Q: What surface does this nanobody cover on its target, a DUF2283 domain-containing protein from Bacillota?

Target: MIIVEKNEGVKINYSVDGTKLTLNDEMTLDLGKYERDFPVHIDICTNKFGFLSFGLSEKYVAQIDIPAREYQEVQNGTDEEGNPKIEMVPVAFDMDKVKLTLWSLEG

Starting nanobody: EVQLVESGGGLVKPGGSLRLSCAASGFILGPSFMAWFRQAPGKEREFVSKIGLNGKLSYADSVKGRFTISRDNAKNSLYLQMNSLRAEDTAVYYCARIFIIGLRTYDIWGQGTLVTVSS

A model of the two together, with the target as the first chain:
Amino acid sequence: MIIVEKNEGVKINYSVDGTKLTLNDEMTLDLGKYERDFPVHIDICTNKFGFLSFGLSEKYVAQIDIPAREYQEVQNGTDEEGNPKIEMVPVAFDMDKVKLTLWSLEG
Amino acid sequence: EVQLVESGGGLVKPGGSLRLSCAASGFILGPSFMAWFRQAPGKEREFVSKIGLNGKLSYADSVKGRFTISRDNAKNSLYLQMNSLRAEDTAVYYCARIFIIGLRTYDIWGQGTLVTVSS
Repeated sequence: MIIVEKNEGVKINYSVDGTKLTLNDEMTLDLGKYERDFPVHIDICTNKFGFLSFGLSEKYVAQIDIPAREYQEVQNGTDEEGNPKIEMVPVAFDMDKVKLTLWSLEG
Repeated sequence: EVQLVESGGGLVKPGGSLRLSCAASGFILGPSFMAWFRQAPGKEREFVSKIGLNGKLSYADSVKGRFTISRDNAKNSLYLQMNSLRAEDTAVYYCARIFIIGLRTYDIWGQGTLVTVSS
């Protein structure tokens, strides 16, 4: 996971377990489930009660950027004329390519 | 379907103790954490304490060392033990449970229980 600190100050606590990101023991996201054929951006803010929530709210806490799913060519036999049969197969989700941007919690 | 009912509020003298309970009914709808908030007359609702998803305890600075949050999963209940009570602890106390389903956050609140700390 790529960690970016947007500004100086104390950041939210987080932990990573495989493809799962946990923020402040309040929110757990299985980031592999959000991978798409296009880039995915997730905003995490605090709401008016200080709870973590998605989308624009009181204060930014974190942002997650998941790159678009990649594909690779794999030969799957040959056709009737002896030419290679090519398939496009998805590359497995790679947590190391996910970016986590952290914002200061100090207001 | 999930409902929260607080109890245990009342009138108590400064230095006294109360134990608040929050009984939850219905099924837990996925990963959730629980918290206590309070609201004094004419003030905004403020955080008191929470238990996180993995059991981490957190307290507002104003109550640290005096209040203890606990949970009984078998009874589906949350507790707040309040010791060394002060006049500034007078408020309506709310239990909350916070859920995340998909990329959406849901919060469920009880109706509150009044705590009055007075001579």

A: It covers a largely hydrophobic patch, built mostly from strands, that includes the target's Met27, Tyr34, Ile42, Phe49, Phe51 and Phe54. Beside it lies an acidic pair, Asp25 and Glu26. The binder's CDR3 and several framework residues rest on the hydrophobic part, while CDR2 faces the acidic pair. All structures and outcomes here are computed predictions, with no binding measurements behind them.

Q: What does L103V do in CDR3?

A: It scores far below the starting design. The binder's Leu103 nestles against the target's Tyr34, Ile42 and Phe54, whereas the valine variant has no reliable placement. Valine is also hydrophobic, but it is probably too short to reach across that cluster.

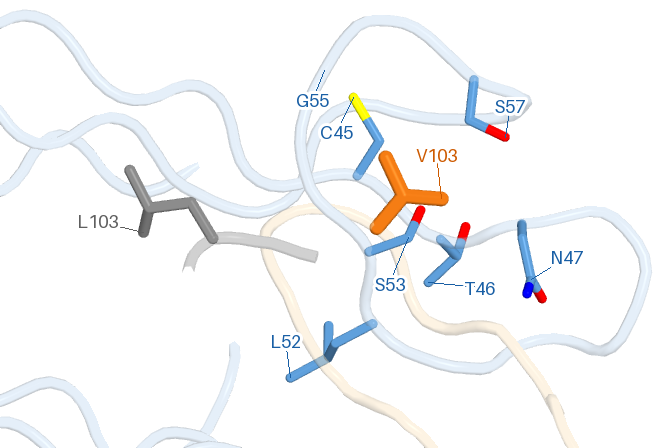
L103V overlaid on the earlier pose, with the old side chain gray, the new one orange and target residues, including Asn47, Leu52 and Ser53, blue. Throughout, dashed lines are the polar contacts of just the one model drawn; a bond that most other predictions lack is treated as absent in the text.

Q: And G52R, in CDR2?

A: That mutation is predicted to be deleterious. The binder's Gly52 only grazes the target's Asp25, and with arginine the binding geometry becomes uncertain. A positive charge might seem to suit an acidic neighbour, but there may be no room for a long side chain.

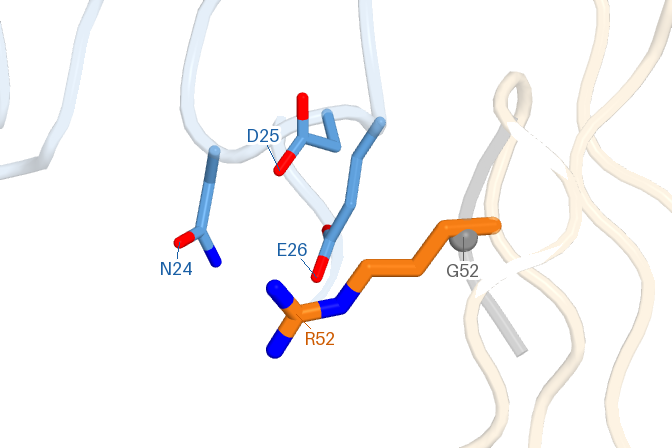
G52R with the target's Asn24, Asp25 and Glu26.

Q: How does L53M fare, one position along?

A: It is a poorer predicted binder than the start. The binder's Leu53 forms backbone hydrogen bonds with the target's Asp25 and lies against Asp25, Glu26 and Met27. No dependable arrangement emerges with methionine, whose flexible chain may fill this spot less well than branched leucine.

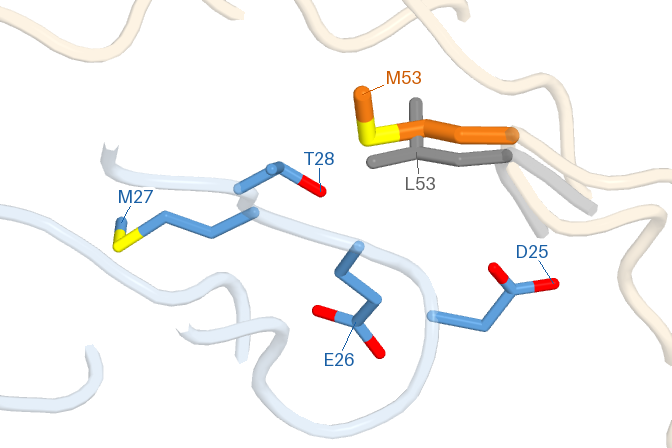
L53M beside the target's Asp25, Glu26, Met27 and Thr28.

Q: What about R104S in CDR3?

A: It scores below the start. The binder's Arg104 makes only glancing contact with the target's Phe54, yet the serine variant cannot be placed with confidence. The contacts do not explain this loss.

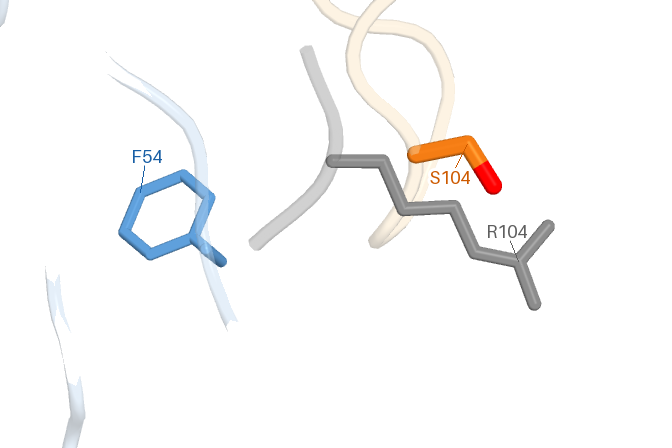
R104S overlaid on the earlier pose, near the target's Phe54.

Q: What happens with K50Y in CDR2?

A: It is predicted to be strongly deleterious. The binder's Lys50 forms a salt bridge with the target's Glu26, and the tyrosine variant has no clear docking position. A neutral ring cannot supply that charge pairing, which is the likely cost.

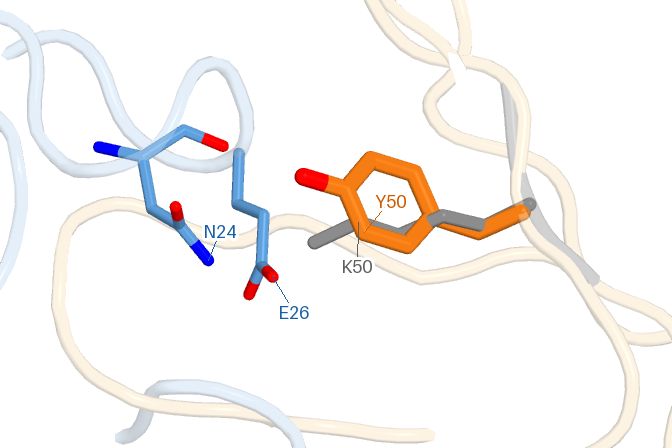
K50Y overlaid on the earlier pose, with the target's Asn24 and Glu26.

Q: And F33N, in CDR1?

A: This variant is a much poorer predicted binder, so the start remains the working design. The binder's Phe33 rests against both Glu26 and Phe51 of the target, linking the acidic and hydrophobic areas. With asparagine the complex is poorly defined, plausibly because a small polar amide cannot replace the ring's broad surface.

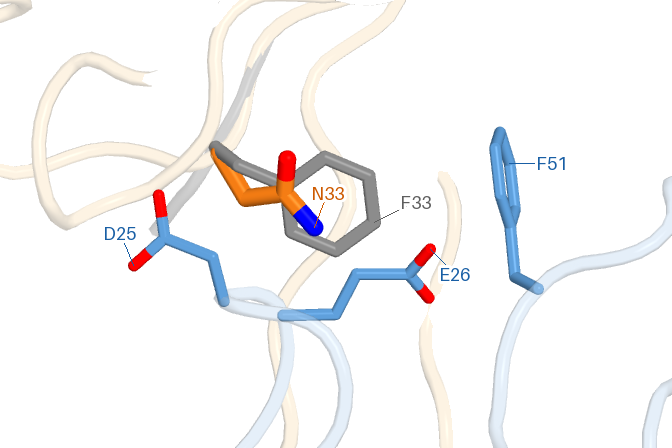
F33N overlaid on the earlier pose, with the target's Asp25, Glu26 and Phe51.

Q: How does D107V, in CDR3, compare?

A: It is predicted to be beneficial, and this variant becomes the working design. The binder's Asp107 hardly reaches the target's Phe49 and Phe51, while valine settles against Phe51. Shielding a carboxylate from water is costly, so a compact nonpolar group probably suits these aromatic neighbours better.

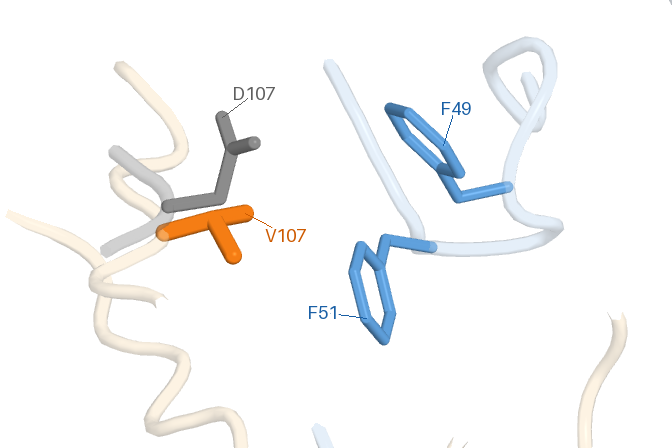
D107V with the target's Phe49 and Phe51.

Q: With Val107 in place, what does F33Y do?

A: It scores below the working design. The binder's Tyr33 still touches the target's Glu26 and adds a hydrogen bond to it, but gives up phenylalanine's contact with Phe51. The new bond apparently does not repay the lost aromatic packing.

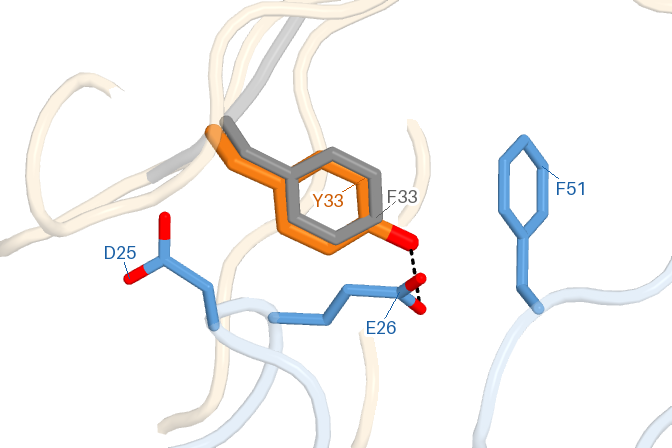
F33Y beside the target's Asp25, Glu26 and Phe51.

Q: What about N54K in CDR2?

A: It gives a better predicted binder and is carried forward with D107V. Lysine loses the side-chain hydrogen bond from the binder's Asn54 to the target's Asp25, but keeps the backbone bond and the packing there. Nearby, the binder's Lys56 gains a hydrogen bond to the target's Asn24. That bond may help, as may extra positive charge near the acidic pair, although Lys54 forms no modelled salt bridge.

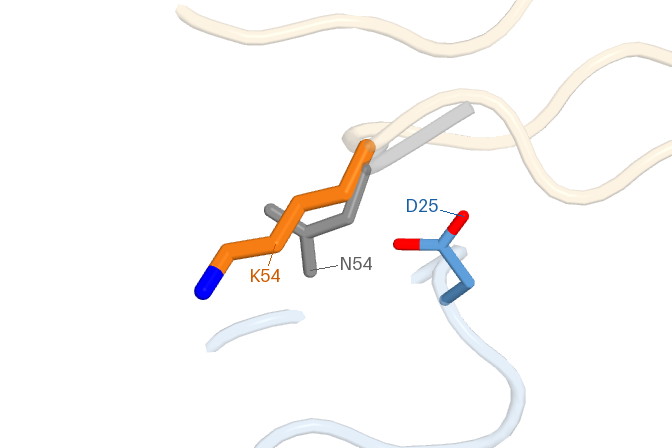
N54K with the target's Asp25.

Q: How does L103P turn out?

A: It scores far below the working design, in which the binder's Leu103 touches the target's Leu29, Tyr34, Ile42 and Phe54. The proline variant yields no trustworthy pose. Like valine, proline presumably lacks the reach for this cluster, and it may also distort the loop.

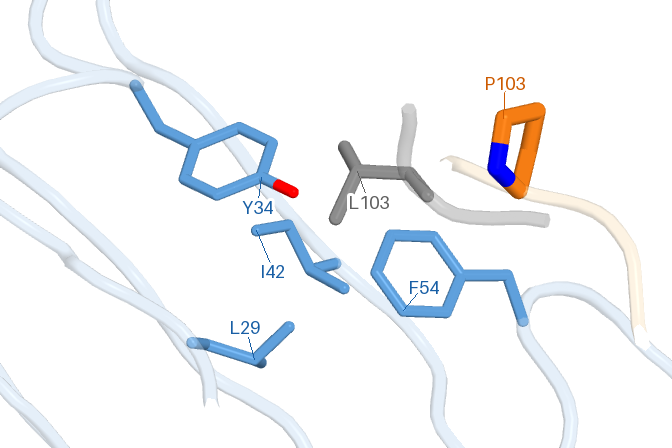
L103P among the target's Leu29, Tyr34, Ile42 and Phe54.

Q: What does V107Y do?

A: It is predicted to be neutral, so valine stays. Tyrosine keeps the contact with the target's Phe51 and hydrogen bonds to its Asn47, while the binder's Ala35, Phe47 and Lys50 also come against Phe51. In exchange, the binder's Leu103 leaves the target's Leu29, and its Thr105 loses both a hydrogen bond to the target's Leu52 backbone and contact with Ser53. The gains and losses seem to cancel.

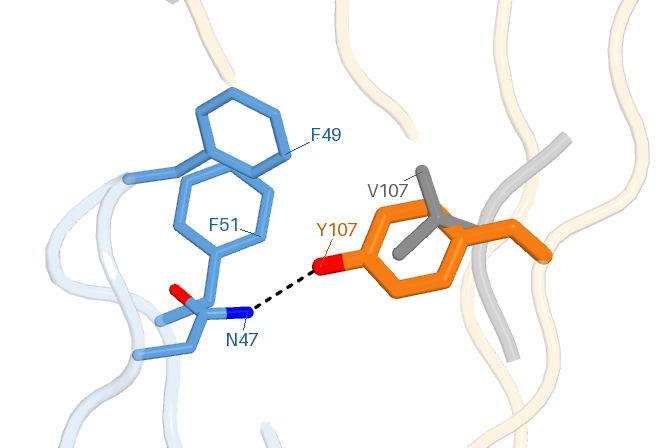
V107Y with the target's Asn47, Phe49 and Phe51.

Q: And K50S?

A: The variant is a far poorer predicted binder. The binder's Lys50 both leans on the target's Glu26 and pairs with its charge, and serine leaves the placement unresolved. Since a small and a large neutral residue both do badly here, the missing salt bridge is a likelier cause than size.

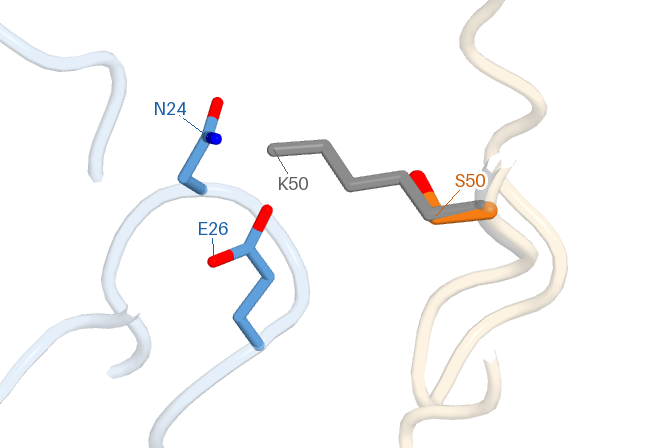
K50S overlaid on the earlier pose, with the target's Asn24 and Glu26.

Q: How does F33I compare with the working design?

A: It scores far below it. Isoleucine maintains contact with the target's Glu26 but not with Phe51, so being hydrophobic appears insufficient. Taken with asparagine and tyrosine, this suggests that the site favors a flat ring with no polar group.

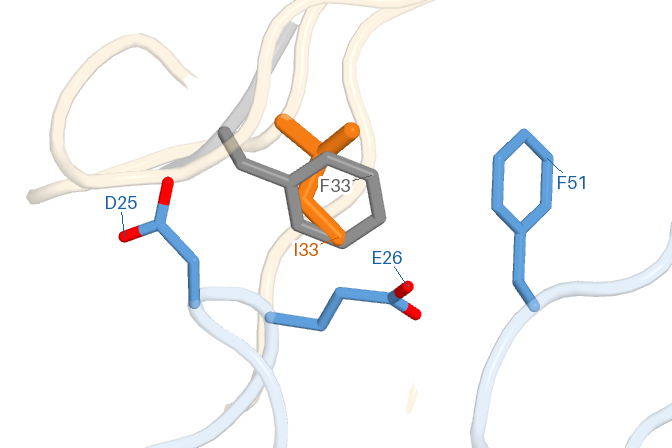
F33I near the target's Asp25, Glu26 and Phe51.

Q: What happens with I100W in CDR3?

A: It is predicted to be beneficial and joins the working design. The binder's Ile100 touches the target's Met27 and Phe54. Tryptophan keeps both, extends to Glu26 and Leu52, and hydrogen bonds to the Leu52 backbone. Some packing is lost elsewhere, as the binder's Leu53, Leu103 and Thr105 part from the target's Met27, Leu29 and Ser53, respectively. The broad indole and the added bond probably outweigh those losses.

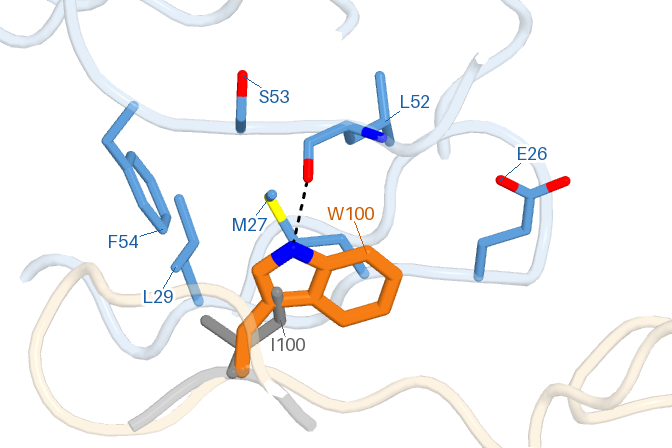
I100W with target residues including Glu26, Met27, Leu52 and Phe54.

Q: On that background, what about V107L?

A: It is a poorer predicted binder. Leucine reaches the target's Phe49 as well as Phe51, but the binder's Arg45 loses its own contact with Phe49, and its Thr105 no longer bonds to the target's Leu52 backbone. Leucine may be displacing useful neighbours. Bulk alone is an unlikely explanation, given that tyrosine is tolerated on the earlier background.

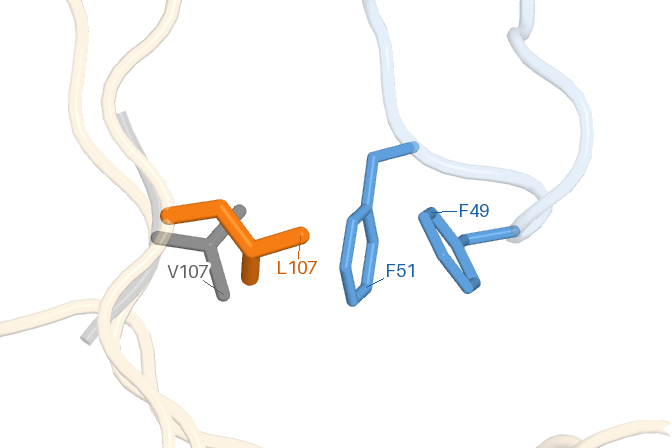
V107L beside the target's Phe49 and Phe51.

Q: What does I98F do in CDR3?

A: The mutation is predicted to be strongly deleterious. The binder's Ile98 sits against the target's Phe51, and phenylalanine adds Phe49. The binder's Phe47 and Lys50 also meet Phe51, and its Leu53 regains the target's Met27. However, the binder's Arg45 comes away from Phe49, and its Lys56 and Trp100 lose their hydrogen bonds to the target's Asn24 and Leu52. The larger ring seems to shift the interface, gaining packing at the expense of polar bonds.

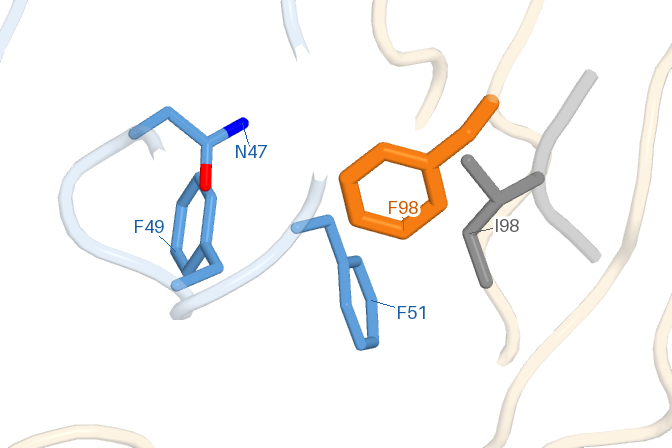
I98F with the target's Asn47, Phe49 and Phe51.

Q: And I98K at the same position?

A: It also scores far below the working design. Lysine still touches the target's Phe51, and adds packing and a salt bridge with Glu26 plus a hydrogen bond to the Leu52 backbone. The binder's Trp100 trades the target's Glu26 for contact and a backbone bond with Thr28, and its Leu53 regains Met27. Meanwhile, the binder's Lys50 stops packing against Glu26, and its Lys56 loses the bond to Asn24. Burying a charge beside Phe51 and competing for Glu26 may cost more than the new bonds return.

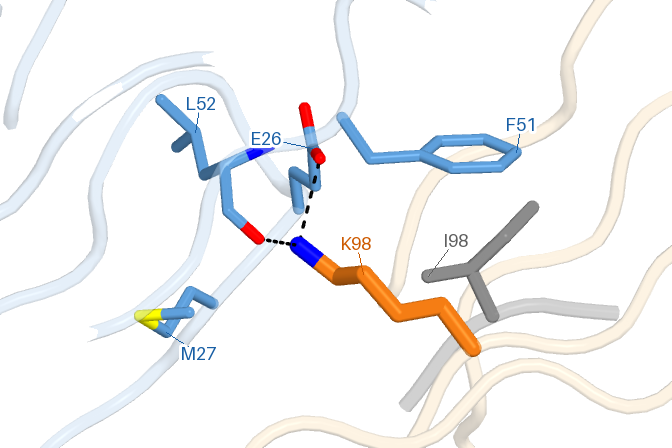
I98K among the target's Glu26, Met27, Phe51 and Leu52.

Q: How does L53H fare in CDR2?

A: It is predicted to be deleterious. Histidine preserves leucine's backbone bonds with the target's Asp25 and its packing against Asp25 and Glu26, and adds a hydrogen bond to the Glu26 backbone. Over in CDR3, though, the binder's Thr105 loses its bond to the target's Leu52. As methionine also does worse, leucine's particular shape may matter here.

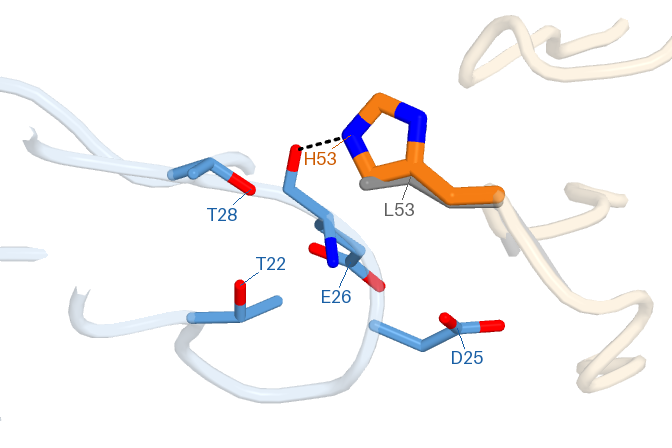
L53H with the target's Thr22, Asp25, Glu26 and Thr28.

Q: Which design comes out best overall?

A: The one carrying N54K, I100W and D107V. It scores far above the start, and its predicted interface is moderately confident.

Its sequence is: EVQLVESGGGLVKPGGSLRLSCAASGFILGPSFMAWFRQAPGKEREFVSKIGLKGKLSYADSVKGRFTISRDNAKNSLYLQMNSLRAEDTAVYYCARIFWIGLRTYVIWGQGTLVTVSS

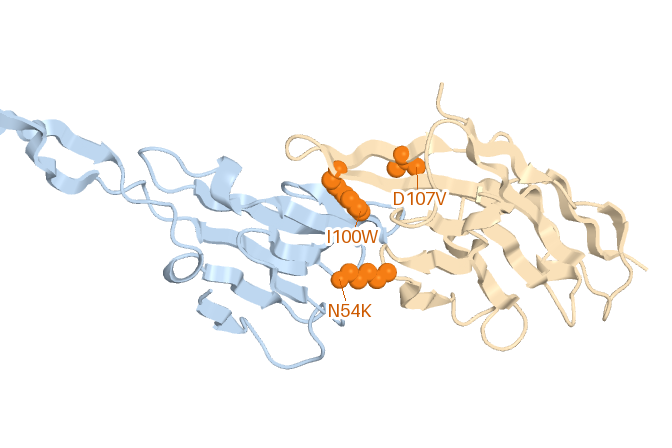
The whole final complex, with the target pale blue, the binder pale orange and side chains that differ from the start as orange spheres.

Q: So what does this target want from a binder?

A: At the acidic edge, the predictions favor lysine at binder position 50 to pair with the target's Glu26, and a CDR2 backbone that hydrogen bonds to Asp25. That loop does best with glycine at 52, leucine at 53 and lysine at 54.

Around the target's Phe49 and Phe51, they favor well-fitted nonpolar side chains: the binder's Phe33, Ile98 and Val107, alongside framework Phe37 and Trp109, which make contact but are not varied. Toward the target's Phe54, they favor a broad tryptophan at 100 and leucine's reach at 103. Arginine is preferred to serine at 104, for unclear reasons.

They disfavor removing the charge at 50, shortening 103, replacing the plain ring at 33, putting aspartate or leucine at 107, and placing a ring or a positive charge at 98. An added contact is no guarantee of better predicted binding, because it often comes with losses elsewhere in the interface.